User: The target is the phosphocarrier protein HPr from an unclassified Limnohabitans: MIEHTLPVTLKLTGKAGLDPRVAAEFAMAAAQFDGDITVMCHGRTVNAKSVAQVMALGATHNDLVELHADGEHAQQAVNALIAVIQKG

The starting binder is a nanobody: QVQLVESGGGSVQAGGSLRLSCAASGNTSRLNMAGWFRQAPGKEREGVAALNIPTLSTYYADSVKGRFTVSLDNAKNTVYLQMNSLKPEDTALYYCAADPILVSELTVKPEDYKYWGQGTQVTVSA

Here is the predicted structure of the unmutated complex.
């Protein structure tokens, strides 16, 4: 069974990375879920629901980000964050 | 360790359909990306389709868009490529590929994929 597990490691291959617009959409999507949601880059783990913290990661082209969530809808939350990044 | 095995290749006439299967075994819970590639005689390997496993979003090369569909049967650890309205130029050796790291722009670049199958031949006659 190919089951997706958390955390998910995502390589940022788009030109923008987590710029301010994408970071805002990212945090808004995360806020729709009740559990703790984190993003890690450059060895720093931050609250995905905080625009300021997400922007401070400095995640850009070719960086690896690690997405994790807990709670009842953790996979759904991570999938929503992946979709925001892929749109941006 | 992951192993990928393609099946479902064969010969069909133009306009026909085939369904390719890519069975995954081993530590498959770490796979986040799947892709299909093909190589025709005398040509370089080209990307055909890709699948984001967590979200099920897909990417298709322009040459196959609207004719090919990639899908996942999670219970069977199997990725499919449904090929409809086949043309002679679709004749190629088709490869399944997969990777534990998801890319933000879903792509069909061979260097993004760690695991590869051995390939299954598709031959489309006029």
């Amino acid at each position: 069974m190919i089951e997706h597990t958390l955390p998910v490691t995502l390589k940022l291959t788009g030109k923008a990375g987590l710029d301010p617009r994408v970071a805002a959409e990212f945090a808004m999507a995360a806020a729709q879920f009740d559990g703790d949601i984190t993003v890690m880059c450059h060895g720093r783990t931050v609250n995905a629901k905080s625009v300021a913290q997400v922007m401070a990661l400095g995640a850009t082209h070719n960086d690896l980000v690690e997405l994790h969530a807990d709670g009842e809808h953790a996979q759904q939350a991570v999938n929503a964050l992946i979709a925001v990044i892929q749109k941006g | 360790q992951v192993q990928l095995v393609e099946s479902g290749g064969g010969s069909v006439q133009a306009g026909g359909s085939l369904r390719l299967s890519c069975a995954a075994s081993g530590n498959t819970s770490r796979l986040n990306m799947a892709g299909w590639f093909r190589q025709a005689p005398g040509k370089e390997r080209e990307g055909v389709a890709a699948l984001n496993i967590p979200t099920l979003s897909t990417y298709y090369a322009d040459s196959v868009k609207g004719r090919f569909t990639v899908s996942l049967d999670n219970a069977k650890n199997t990725v499919y490529l449904q090929m409809n309205s086949l043309k002679p130029e679709d004749t190629a050796l088709y490869y399944c590929a997969a990777d534990p790291i998801l890319v933000s722009e879903l792509t069909v670049k061979p260097e993004d994929y760690k695991y590869w199958g051995q390939g299954t031949q598709v031959t489309v006659s006029a």

Where do they meet?

Expert: Numbering runs sequentially along each chain. The nanobody's CDR3 lies along the target's T9 to G14, pairing backbone to backbone with the strand there. CDR2 meets the target helix carrying N79, I82 and Q86, while CDR1 and nearby framework touch the target's N-terminus. All structures and binding effects here are computed rather than measured, so they may be mistaken. Each round changes the binder and compares it with the template, the best design so far.

User: With Y to F at position 113, does the binder hold the target more tightly or more loosely?

Expert: Neither; predicted binding is about the same, so the template stays. This CDR3 residue has no lasting target contact with or without its hydroxyl. Framework contacts from L72 to the target's I2 and from N74 to its E3 drop out at no apparent cost.

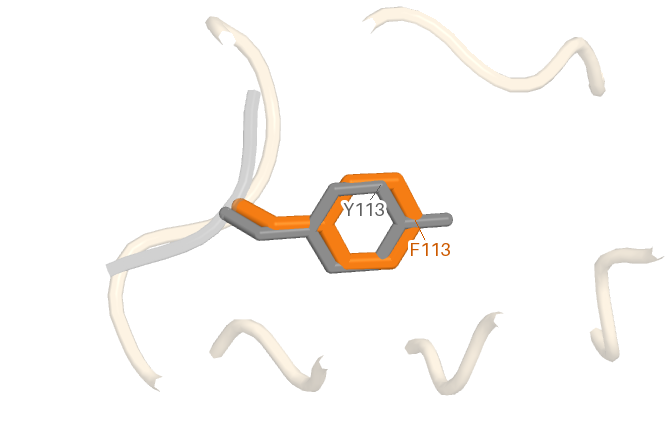
Y to F at position 113, with no target residue near enough to draw; close-ups show old side chains in gray, new ones in orange and target residues in blue. Here and below, any dashes link polar atoms that lie close in one sampled model; the description keeps to bonds found in a majority of the models.

User: True or false: with S to G at position 29, the binder no longer binds as well.

Expert: False; it is predicted to bind about as well, and the template is unchanged. S29 in CDR1 makes a backbone hydrogen bond to the target's T5, whereas glycine only grazes M1, H4 and T5. That bond seems dispensable.

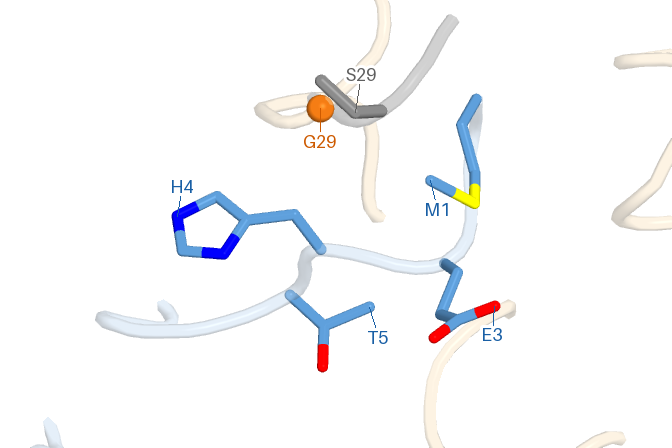
S to G at position 29, beside target M1, E3, H4 and T5.

User: Is N to S at position 52, with I to L at position 53, better, worse or the same?

Expert: Far better, by prediction, and this becomes the template. In CDR2, N52 hydrogen-bonds to the target's Q86. The shorter serine hardly reaches it, and the binder's T55 gains a bond to Q86 while leaving N79. Leucine rests against the target's I2, as isoleucine does. The loop may settle better on the helix, but neither change can be credited alone.

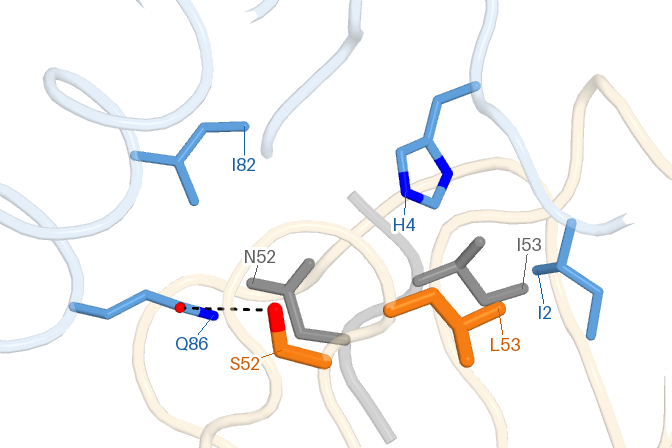
N to S at position 52 and I to L at position 53, with target I2, H4, I82 and Q86.

User: Is binding preserved, improved or reduced after E to Q at position 105?

Expert: Predicted binding improves, so the change is carried forward. This CDR3 residue keeps its backbone bond and contact with the target's T13, and now also touches G14 and hydrogen-bonds to the backbone of Q86. An amide can donate a hydrogen to a backbone carbonyl, which a charged glutamate cannot, and that may explain the gain.

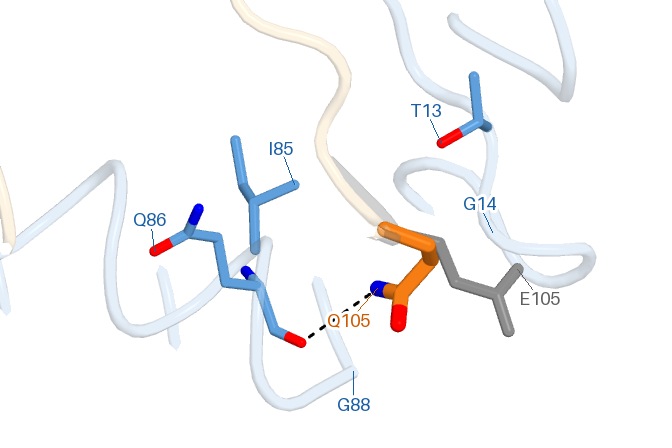
E to Q at position 105, with target T13, G14, I85, Q86 and G88.

User: Does N to H at position 32, with P to L at position 54, tighten or loosen binding?

Expert: The prediction is looser binding, so both are dropped. H32 in CDR1 makes firmer contact with the target's V8 than asparagine does. L54 in CDR2 also meets V8 and keeps the backbone bond to N79, but gives up proline's contacts with the target's H4 and I82. Losing that rigid, snug ring is a plausible cost, though the histidine could share the blame.

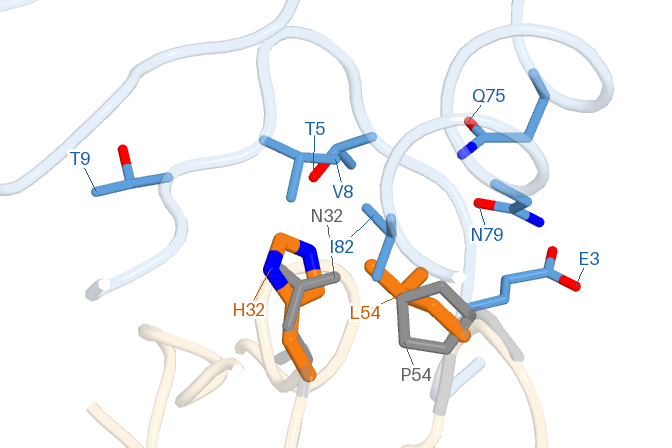
N to H at position 32 and P to L at position 54, near target T5, V8, N79 and I82.

User: True or false: L to I at position 53, with V to L at position 103, weakens binding.

Expert: False; modelled binding is about level, and the template stands. Residue 53 goes from slight target contact to nothing steady. L103 in CDR3 keeps valine's contact with the target's K11, loses T13 and adds a backbone bond to Q86. The binder's D112 gains a salt bridge to K11, while P54 and S57 lose hydrogen bonds, so gains and losses may cancel.

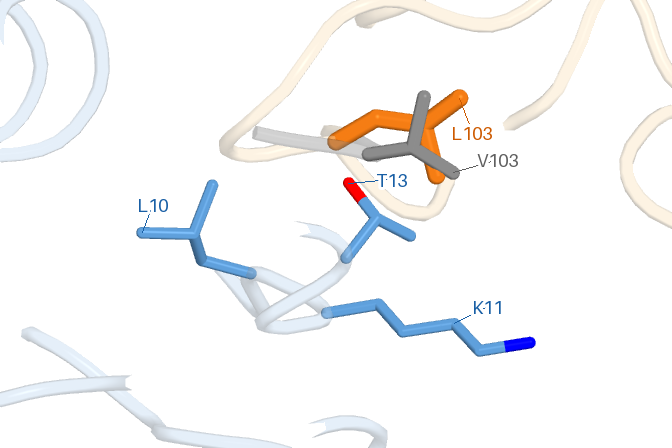
V to L at position 103, with target L10, K11 and T13.

User: Is S to Y at position 104 better, worse or the same?

Expert: Far worse in the prediction, and it is discarded. S104 in CDR3 sits against the target's L10 and is woven into hydrogen bonds with K11, T13 and G14. With tyrosine, no reliable binding arrangement emerges. The ring is probably too large for a spot where a small hydroxyl reaches the target's backbone.

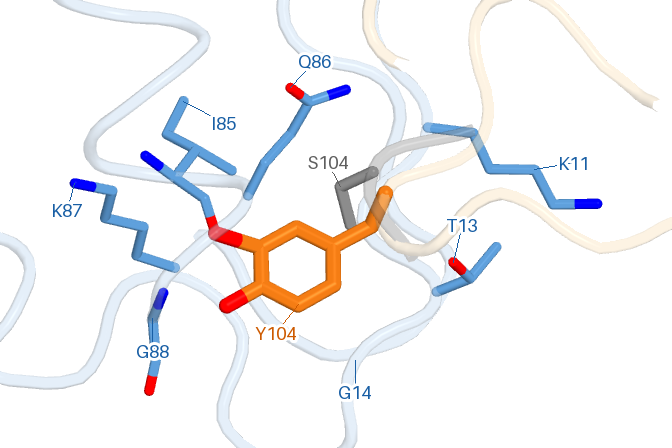
S to Y at position 104, with target K11, T13, G14, I85 and Q86.

User: After P to A at position 54 and S to Q at position 104, is binding preserved, improved or reduced?

Expert: It is predicted to be greatly reduced, so the template remains. Alanine keeps the target's H4 and N79 but loses I82. Glutamine still bonds to the backbone of the target's K11, T13 and G14, yet leaves L10 and extends to L12 and I85. Either change could be responsible, but hydrogen bonding alone may not make up for extra length at 104.

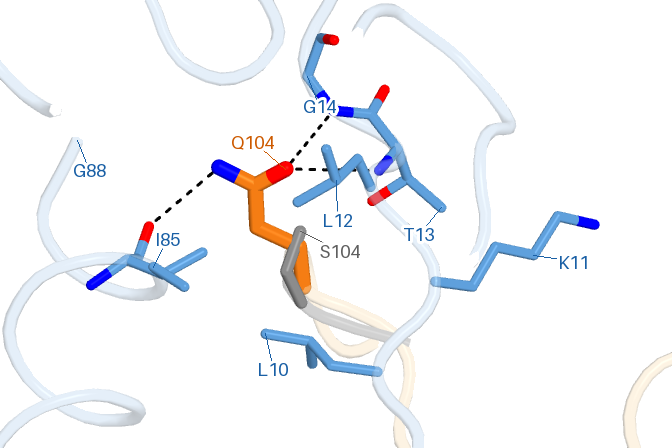
S to Q at position 104, with target L10 to G14 and I85.

User: Does T to I at position 28, with S to I at position 104, bind more tightly or more loosely?

Expert: More loosely, as modelled, and neither is kept. T28 in CDR1 only brushes the target's N-terminus, and I28 has no steady contact. I104 keeps the backbone pairing with the target's K11 and nestles among L10, L12, I85 and Q86, but the bonds to T13 and G14 vanish. Hydrophobic contact seems a poor trade for them, although this pair does not isolate position 104.

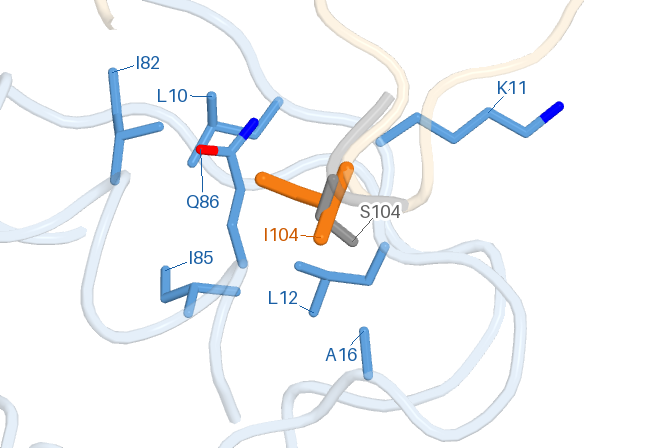
S to I at position 104, with target L10, K11, L12, I85 and Q86.

User: True or false: L to V at position 31 leaves the binder holding less well.

Expert: False; it is expected to hold about as well, and the template stays. Both side chains merely skim the target's H4, so shortening this CDR1 residue alters little.

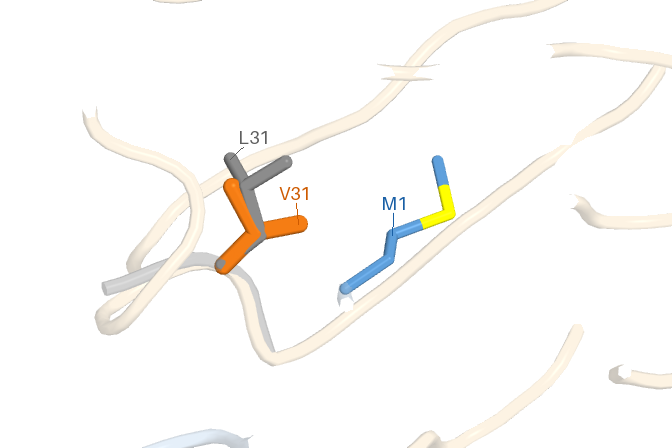
L to V at position 31, near target M1.

User: Is S to I at position 57 better, worse or the same?

Expert: About the same by prediction, so serine stays. This CDR2 residue swaps a hydrogen bond to the target's Q86 for nonpolar contact with Q86 and K87. The binder's S52 and the V103 backbone pick up bonds to Q86, which may compensate.

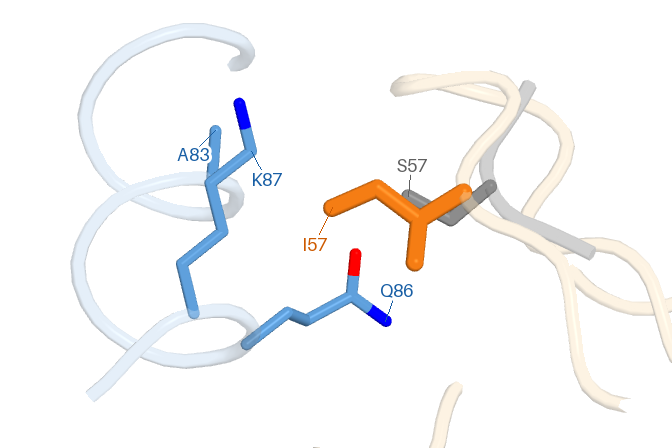
S to I at position 57, with target A83, Q86 and K87.

User: Is binding preserved, improved or reduced by V to A at position 103?

Expert: Predicted binding is preserved, and the template is unchanged. Valine leans on the target's K11 and T13, while alanine scarcely reaches them. With leucine also tolerated in an earlier pair, side-chain size here appears to matter little.

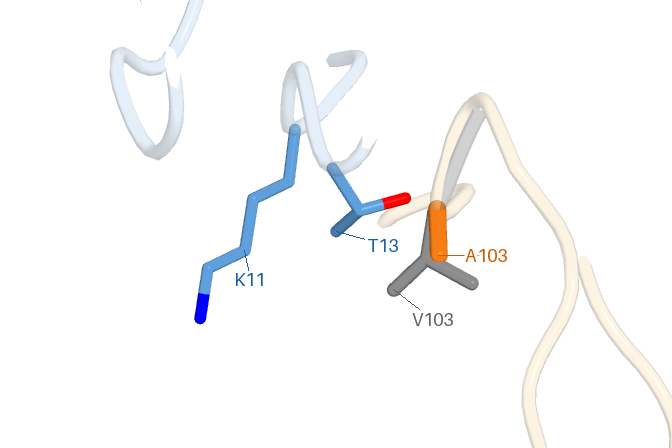
V to A at position 103, with target K11 and T13.

User: Does L to V at position 102 make binding tighter or looser?

Expert: Tighter, the prediction says, and this is the new template. Like leucine, valine pairs its backbone with the target's T9 and K11 and touches L10 and I82. Nearby, the binder's S52 and V103 gain bonds to Q86, and S104 shifts from the target's L10 to L12. Valine's preference for strand geometry may help, since its own contacts do not explain the gain.

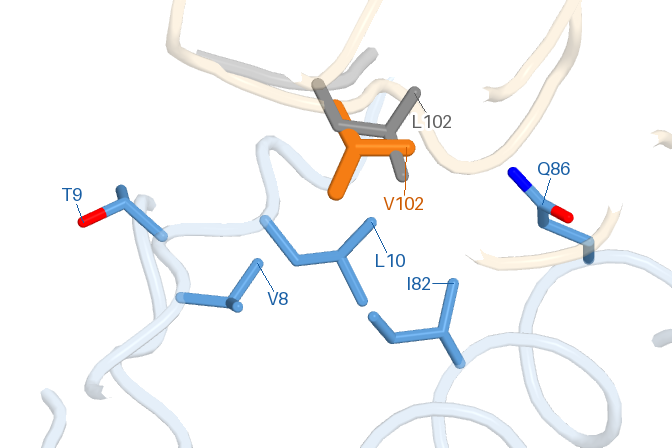
L to V at position 102, with target V8, T9, L10, I82 and Q86.

User: True or false: with N to W at position 32 and S to K at position 52, the binder binds less well.

Expert: True; predicted binding is far weaker, and both are dropped. In the template, N32 hydrogen-bonds to the target's H4 and S52 to its Q86. Neither replacement holds a steady contact, the binder shifts, and its T55 loses the target's I82, A83 and Q86. One or both bulky side chains probably crowd CDR2 off the helix.

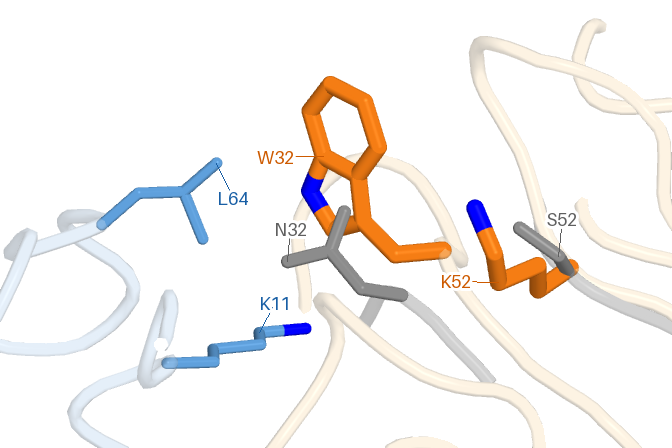
N to W at position 32 and S to K at position 52, with the old binder laid onto the new pose and target K11 and L64 drawn.

User: Is T to L at position 55, with I to N at position 101, better, worse or the same?

Expert: Far worse, as computed, so the template holds. T55 touches the target's I82 and A83 and bonds to Q86, while I101 in CDR3 lies against T9, K11 and L64. The variant has no dependable placement on the target. Leucine removes a hydroxyl and asparagine puts a polar group on a largely nonpolar contact, and either could do the damage.

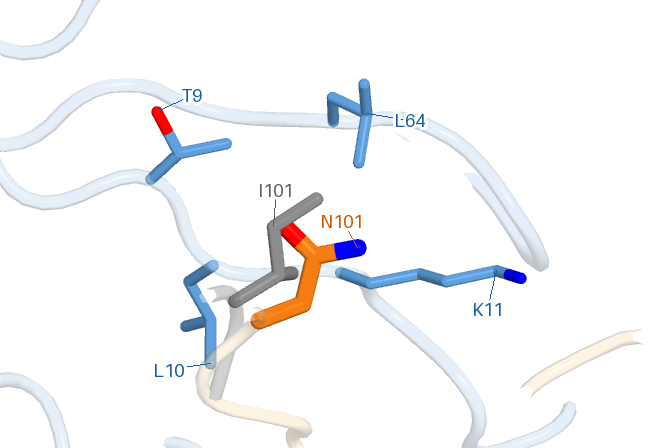
I to N at position 101, with target T9, L10, K11 and L64.

User: Following L to S at position 53 and S to Y at position 104, is binding preserved, improved or reduced?

Expert: Sharply reduced in the prediction, and neither is kept. In the template, L53 rests on the target's H4 and S104 bonds to K11, T13 and G14, but the variant cannot be placed with confidence. Tyrosine alone has that effect on an earlier template, so this says little about serine at 53.

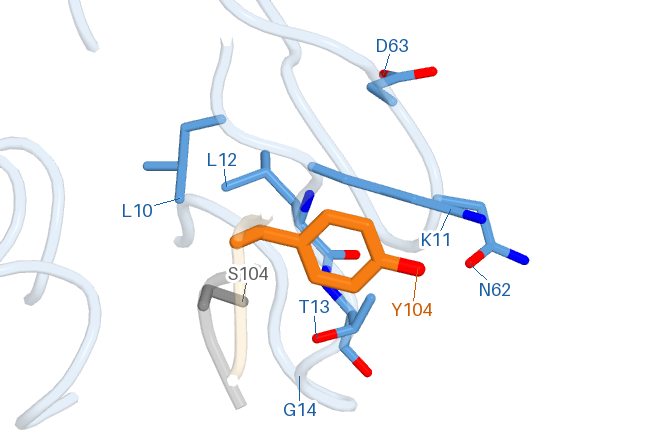
S to Y at position 104, with the variant laid onto the earlier design's pose near target L10 to G14.

User: With L to R at position 106, is the hold tighter or looser?

Expert: It is predicted to be much looser, so leucine stays. Both residues make only glancing contact with the target's Q86. Elsewhere, the binder's S57 loses Q86 and V102 loses I82, while I101 and S104 gain contacts. The direct contacts do not explain so large a drop; perhaps leucine supports the shape of CDR3.

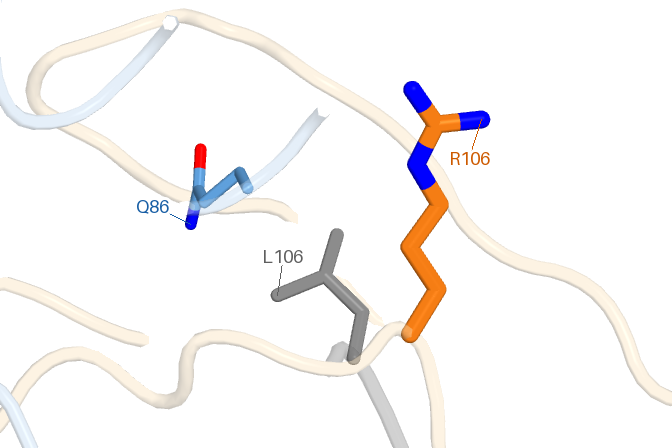
L to R at position 106, beside target Q86.

User: Which design comes out best overall?

Expert: The one with N to S at position 52, I to L at position 53, L to V at position 102 and E to Q at position 105: QVQLVESGGGSVQAGGSLRLSCAASGNTSRLNMAGWFRQAPGKEREGVAALSLPTLSTYYADSVKGRFTVSLDNAKNTVYLQMNSLKPEDTALYYCAADPIVVSQLTVKPEDYKYWGQGTQVTVSA

It is predicted to bind far better than the starting nanobody, with a confidently modelled interface.

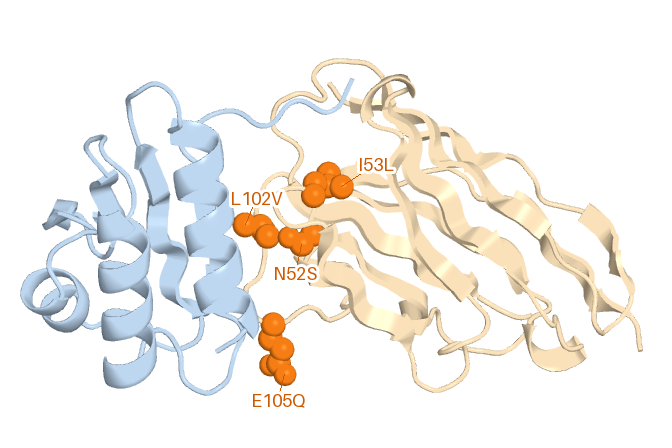
The final complex, with the target in pale blue, the binder in pale orange and the side chains that differ from the start as orange spheres.

User: What does this target want from a binder?

Expert: The predictions favor a CDR3 that pairs with the target's backbone at T9 and K11. They favor hydrophobic I101 against the target's L64, compact V102 against L10 and I82, a small hydroxyl at 104 for the backbone of T13 and G14, and neutral glutamine at 105.

On the target's helix, they favor small polar S52 and T55 by Q86, with P54 against I82 and L53 beside H4, though these are tested only in pairs. Binder positions 29, 31, 57, 103 and 113 tolerate the changes tried.

The predictions argue against larger side chains at 104 and against arginine at 106. Less certainly, they also discourage bulk at 32 and 52, replacing P54 or T55, and a polar residue at 101.